# Tuning a minibinder against a putative adenylyl-sulfate kinase

The starting design is an 82-residue minibinder that lays helices 1 and 3 against a bacterial putative adenylyl-sulfate kinase.

Target: MVIWIIGLSGAGKTTLADAVVATARSGGAAVVLVDGDVIRETFGNDLGHSLEDRRRNAERIMRLCRWLDSQGVHVVCAILSLFPEHRKWMRENVKAYHEVYIDAPLHQLQARDVKGLYARYATGQTQQVAGLDLEFPEPEFPDTLIRNDGSETGLLDHATPLARLLMPA

Starting design: SRILSDEEKEELKEHIKMMIPIVKDEFKKYGGKSEEARRELESRIREFKEEAKNVKNLSAEEFQKIFREFYAKFQKLVAENQ

The predicted pose of the binder on its target:
């Protein structure tokens, strides 16, 4: 199975993904954490920062997630997911695909600004920020919708139900 | 056993390259801070790279076995050092 955790930068994707993986492993599941930020930081030197380069990086992640699933290893993927066609492809090409959307209010993300991304955008130091000058295509029918209203406890309460999807019946 | 196509071989090489930083990041998060455990991880990564080096000569089933054994050993190492 692939659990696809999507949302804007700072929405809580990595926090939730870490908790799901830890819980699933404690239950004996074979699972890989695929973090889009880790992949981008590792391979960003061979790709620029254009939308097409972001597309190519996301496609590497998609192919890896499908391959891991085909090897009998579950995947929890934390990814911004700018491309709705990639979500469609995952749903069609992975045996079991579970889409999680973390919907965090943009003003809370800007206030927290854990990575400094929104401040850099505000000063013109960066561009193409999803939710600001770059459209973020919200999923219409995620399998799990999480409203992250700033409560880490509310976010992490979803970890156990999601991890159970990865555990043997 | 199924013979891998040239395209499948190139994809596997990319997947191997992506798996190394993935397992290193997970170990940093979950695998404790023991120098002994870190050396064990490096040894297992070297073993995996060496076994996977001959992907051109392996069937899909042989590569699947190599990867699953590597990842099972990795998960055990993380669990023992949490």
């Amino acid at each position: 199975m692939v659990i696809w955790i999507i949302g804007l930068s700072g929405a809580g994707k990595t926090t939730l993904a870490d908790a799901v993986v830890a819980t699933a492993r404690s239950g004996g599941a074979a699972v890989v954490l695929v973090d889009g930020d880790v992949i981008r930081e590792t391979f960003g030197n061979d790709l620029g920062h254009s939308l097409e380069d972001r597309r190519r990086n996301a496609e590497r992640i998609m192919r890896l997630c499908r391959w891991l699933d085909s090897q009998g290893v579950h995947v929890v993927c934390a990814i911004l997911s700018l491309f709705p066609e990639h979500r469609k492809w995952m749903r069609e090409n992975v045996k079991a695909y579970h889409e999680v959307y973390i919907d965090a209010p943009l003003h809370q993300l800007q206030a927290r600004d854990v990575k400094g991304l929104y401040a850099r955008y505000a000063t013109g130091q960066t561009q193409q920020v999803a939710g600001l000058d770059l459209e973020f295509p919200e999923p219409e029918f995620p399998d799990t919708l999480i409203r992250n209203d700033g409560s880490e406890t509310g976010l992490l309460d979803h970890a156990t139900p999601l991890a159970r999807l990865l555990m043997p019946a | 056993s199924r013979i891998l196509s040239d395209e499948e071989k190139e994809e596997l090489k990319e997947h191997i390259k992506m798996m190394i930083p993935i397992v290193k990041d997970e170990f940093k998060k979950y695998g404790g801070k023991s120098e002994e455990a870190r050396r064990e991880l490096e040894s297992r990564i070297r073993e995996f790279k060496e076994e996977a080096k001959n992907v051109k000569n392996l069937s899909a089933e042989e590569f699947q076995k190599i990867f699953r054994e590597f990842y099972a050993k990795f998960q055990k190492l993380v669990a023992e050092n949490q």

Binder His15, Met18, Met19, Ile22 and Phe67 cover a hydrophobic patch that includes target Ile39, Phe43, Leu64, Trp67 and Leu68. Around it, binder Glu14, Glu26 and Lys29 form salt bridges. All structures and binding outcomes here are computed rather than measured.

## 1. Mutant I22M, F67Y

Binder Ile22 rests on target Ile39, and binder Phe67 on target Trp67, Leu68 and Gln71. The double mutant's predicted grip loosens sharply. Met22 adds target Val34 and Val38, but Tyr67 loses Gln71. Burying a hydroxyl may be costly, though either mutation could be responsible. Both are dropped.

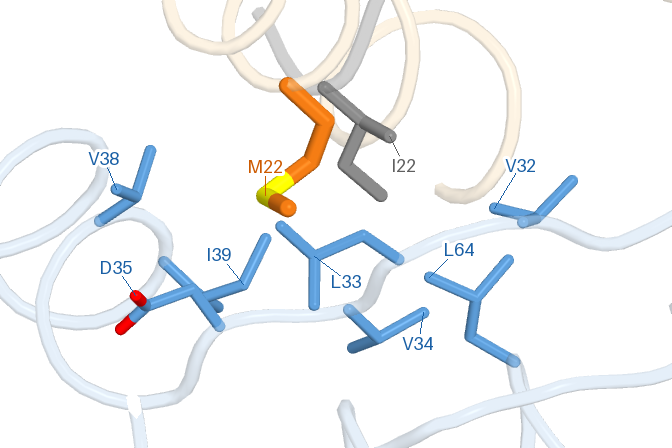
I22M (old side chain gray, new orange) with target residues in blue, including Val34, Val38 and Ile39. In every panel, a dashed line is a polar contact in that particular model; some don't hold up in repeat predictions, and the text doesn't count them.

## 2. Mutant K29R, F63Y

Binder Lys29 pairs with target Asp18, and binder Phe63 touches target Trp67. According to the prediction, the mutant holds the target no better or worse. Both contacts survive, and Arg29 adds a salt bridge to target Asp35 without evident benefit. Neither mutation is kept.

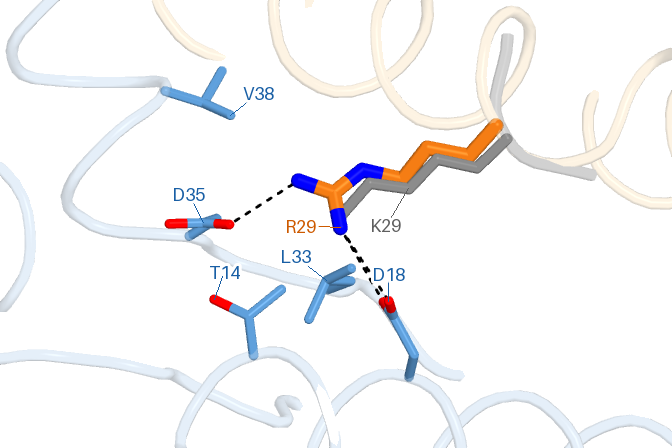
K29R beside target Asp18 and Asp35.

## 3. Mutant Q75E

Binder Gln75 only grazes target Arg25, Ala29, Ala30 and Val31. Introducing Q75E severely compromises predicted affinity. The mutant cannot be placed reliably on the target, so no contacts explain the loss. The starting design stays.

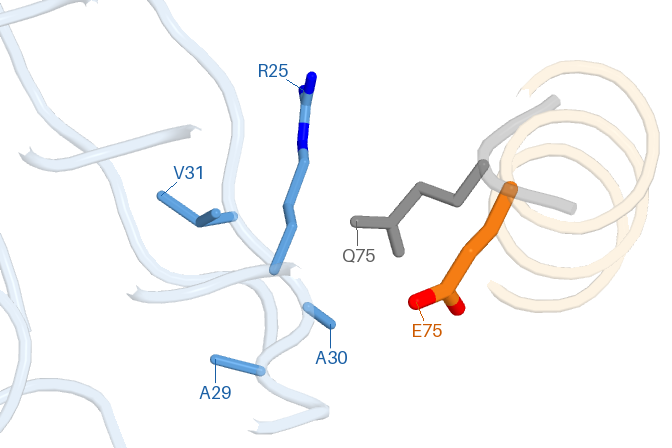
Q75E overlaid on the earlier design's pose, near target Arg25, Ala29, Ala30 and Val31.

## 4. Mutant D25Y, V78M

Binder Asp25 lies against target Val38, while binder Val78 has no lasting contact. The mutant's modelled grip tightens. Tyr25 covers target Leu33 as well as Val38, and Met78 reaches target Arg25. Larger, uncharged side chains probably bury more surface, though their contributions cannot be separated. This becomes the best design so far.

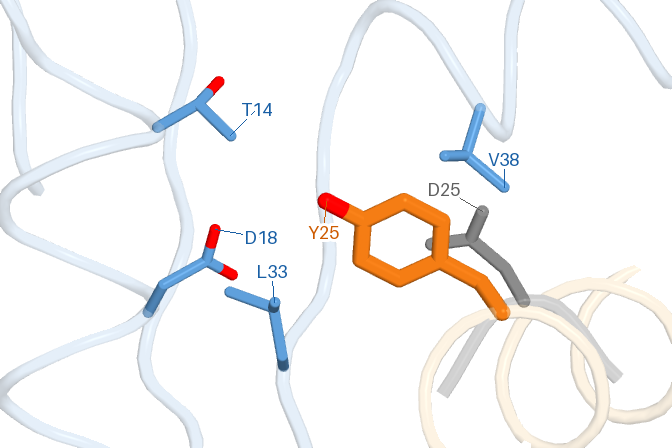
D25Y with target Thr14, Asp18, Leu33 and Val38.

## 5. Mutant H15M

Binder His15 sits against target Arg63, Leu64 and Trp67. The prediction has H15M making the binder worse at holding the target. Methionine touches the same residues, so perhaps a flat ring suits this site better than a flexible chain. Histidine stays.

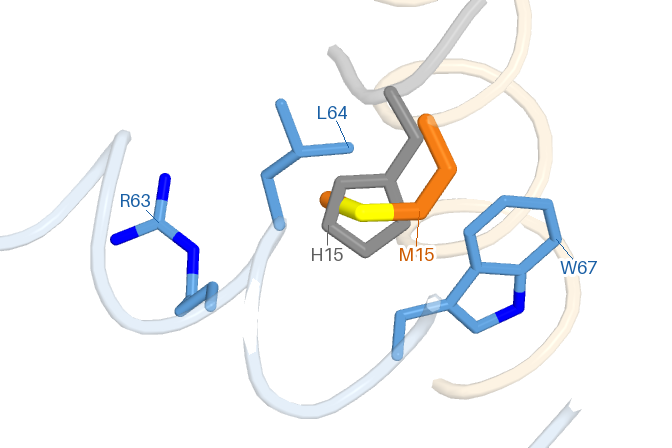
H15M against target Arg63, Leu64 and Trp67.

## 6. Mutant D6E

Binder Asp6, early in helix 1, makes no consistent target contact. With D6E, computed affinity is conserved. Glutamate keeps the charge and also stays off the interface, and it is not adopted.

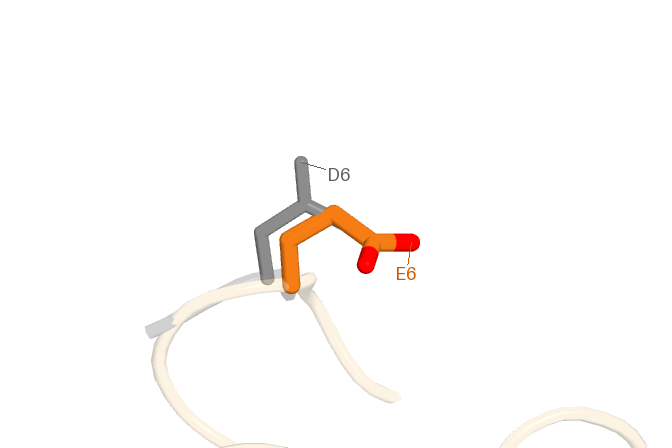
D6E, with no target residue close enough to draw.

## 7. Mutant Q75E

In the best design so far, which carries D25Y and V78M, binder Gln75 touches target Ala30 and hydrogen-bonds to the backbone of target Ala29. This time the predicted grip neither tightens nor loosens. Glu75 forms a salt bridge with target Arg25, possibly offsetting the lost contacts. It is not kept, but it shows how a mutation's effect can depend on its background.

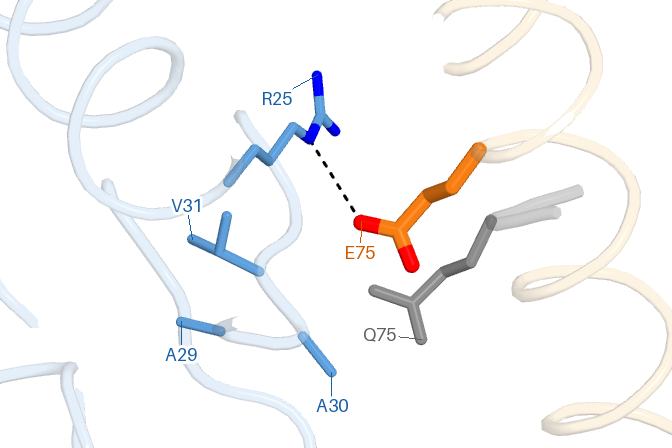
Q75E near target Arg25, Ala29, Ala30 and Val31.

## 8. Mutant K13M

Binder Lys13, on helix 1, does not steadily engage the target. By the prediction, K13M leaves the binder's hold about the same. Methionine finds no partner either, so lysine remains.

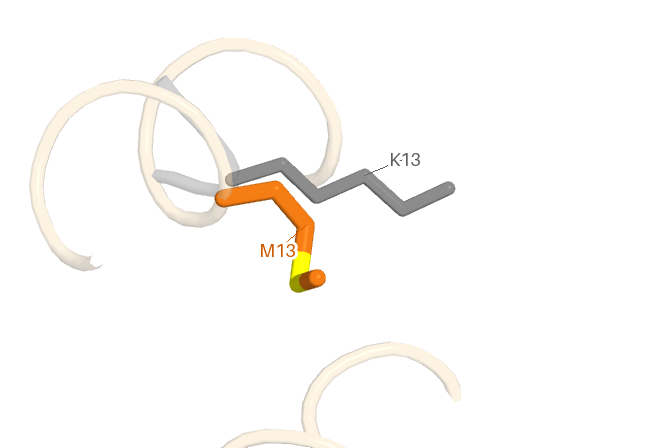
K13M, with no target residue in drawing range.

## 9. Mutant Y25V, E26Q

Binder Tyr25 covers target Leu33 and Val38. Binder Glu26 pairs with target Arg25 and touches Leu33, hydrogen-bonding to its backbone. Together, the mutations compromise expected affinity. Val25 loses Leu33, while Gln26 gains target Val32, loses the backbone bond and trades the salt bridge for a hydrogen bond. Either change could matter, and both are discarded.

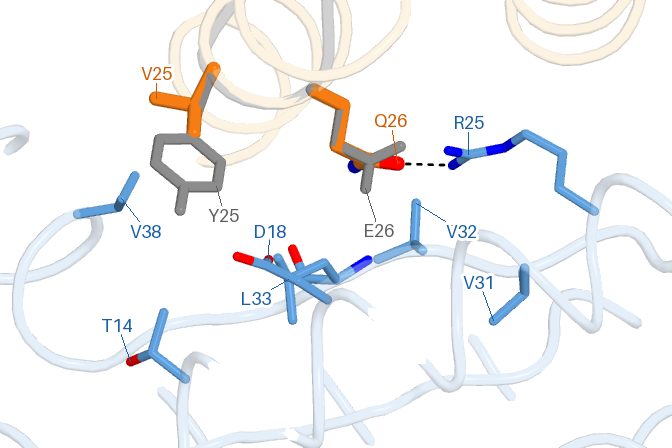
Y25V and E26Q with target Arg25, Val32, Leu33 and Val38.

## 10. Mutant A72G

Binder Ala72, on helix 3, has no regular target partner. The modelled grip of A72G is essentially unchanged. Glycine adds no contact and generally destabilizes helices, and alanine stays.

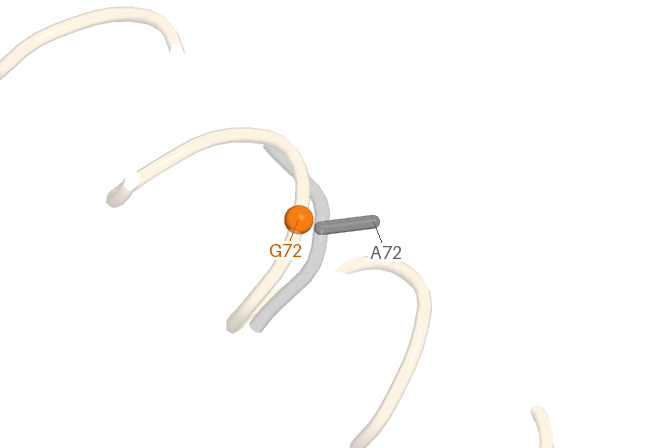
A72G, with no target residue near enough to show.

## 11. Mutant K65R

Binder Lys65, also on helix 3, lies outside the interface. According to the prediction, K65R neither helps nor harms the hold. Arginine preserves the charge without engaging the target and is not carried forward.

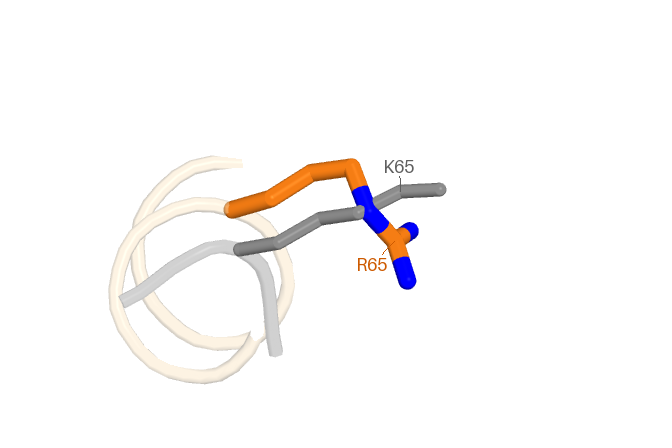
K65R, with the target too distant to draw.

## 12. Mutant H15Y, M19L

Binder His15 contacts target Arg63, Leu64 and Trp67, and binder Met19 contacts target Leu64 and Leu68. With both mutations, predicted affinity is conserved. Tyr15 keeps histidine's partners, consistent with a preference for a ring, while Leu19 only brushes target Trp67 and Leu68. Opposing effects could also be cancelling. Neither is retained.

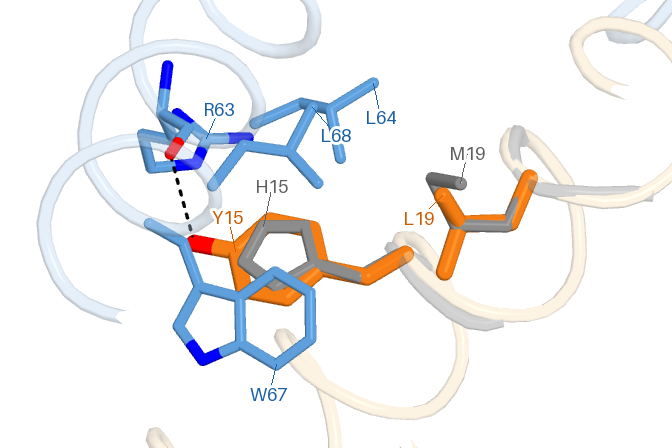
H15Y and M19L beside target Arg63, Leu64, Trp67 and Leu68.

## 13. Mutant E11Q

Binder Glu11 leans on target Arg63. The computed grip of E11Q is neither tighter nor looser. Glutamine makes the same contact, suggesting that the charge is dispensable here. Glutamate stays.

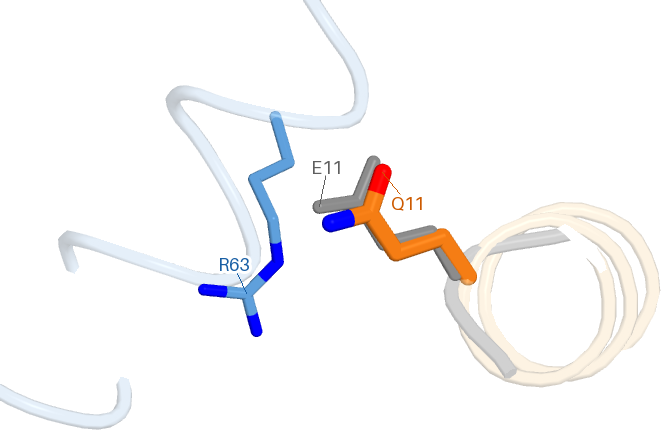
E11Q next to target Arg63.

## 14. Mutant H15L, I66L

Binder His15 meets target Arg63, Leu64 and Trp67, whereas binder Ile66 has no stable contact. The mutant is predicted to be far worse at holding the target. Leu15 loses Arg63, as does binder Glu11, and Leu66 stays off the interface. Losing the ring would fit the other position 15 results, although I66L may contribute. Both are rejected.

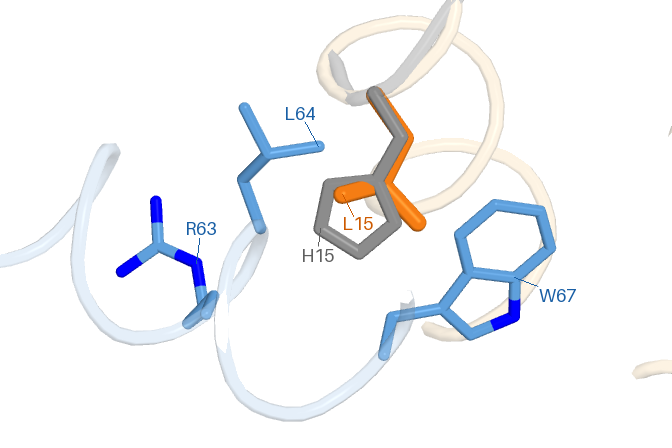
H15L with target Arg63, Leu64 and Trp67.

## 15. Mutant E26N

Binder Glu26 bridges to target Arg25 and hydrogen-bonds to the backbone of target Leu33. Introduced into the binder, E26N improves predicted affinity. Asn26 gives up the salt bridge, keeps the backbone bond and nestles against target Val32 and Leu33. Binder Ile22 and Tyr30 gain target Val34 and Val21, respectively, so the shorter side chain may let helix 1 settle more snugly. This is now the best design so far.

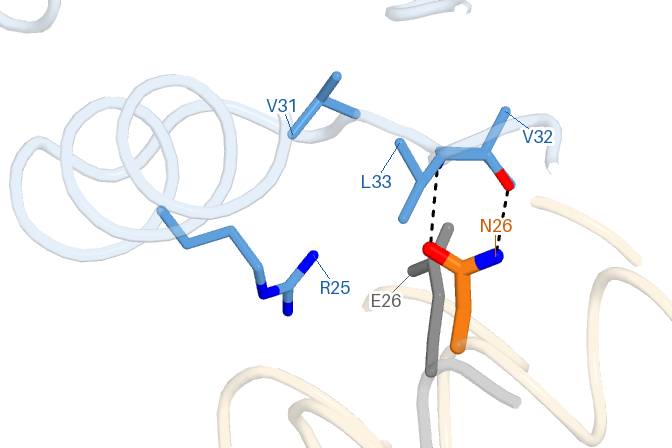
E26N with target Arg25, Val31, Val32 and Leu33.

## 16. Mutant F67L

Binder Phe67 spans target Trp67, Leu68, Gln71 and Val73. The predicted grip of F67L loosens greatly. Leucine reaches only Trp67, and binder Leu12, His15 and Met19 also lose contacts. The ring probably fills this site in a way that helps seat both helices. Phenylalanine stays.

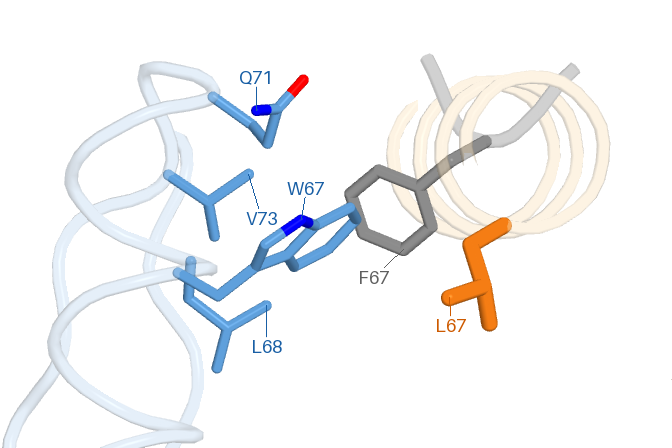
F67L among target Trp67, Leu68, Gln71 and Val73.

## What this target wants

The best design overall carries D25Y, E26N and V78M, and is predicted to bind far better than the start, with a confidently modelled interface.

Final design: SRILSDEEKEELKEHIKMMIPIVKYNFKKYGGKSEEARRELESRIREFKEEAKNVKNLSAEEFQKIFREFYAKFQKLMAENQ

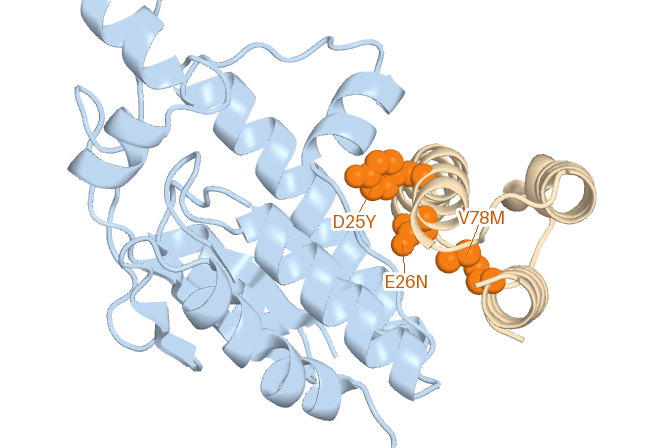
The final complex, with the target pale blue, the binder pale orange and the mutated side chains as orange spheres.

The predictions favor a hydrophobic center, with binder Met18, Met19 and Ile22 covering target Ile39, Phe43, Leu64 and Leu68, and rings beside target Trp67. Binder position 67 does best with phenylalanine. Position 15 suits histidine, with tyrosine tolerated alongside M19L.

Along target Val32 and Leu33, they favor a short, neutral asparagine at binder position 26 that bonds to the backbone. Binder Tyr25 and Met78, favored as a pair, lie against target Val38 and Arg25.

They argue against leucine at binder position 67 and methionine at 15, while glutamate at 75 is neutral at best. F67Y, H15L and Y25V are suspect, though each is seen only with a second mutation. Changes away from the interface and extra salt bridges bring no clear predicted gain by themselves, so close fit appears to matter more than added charge pairs.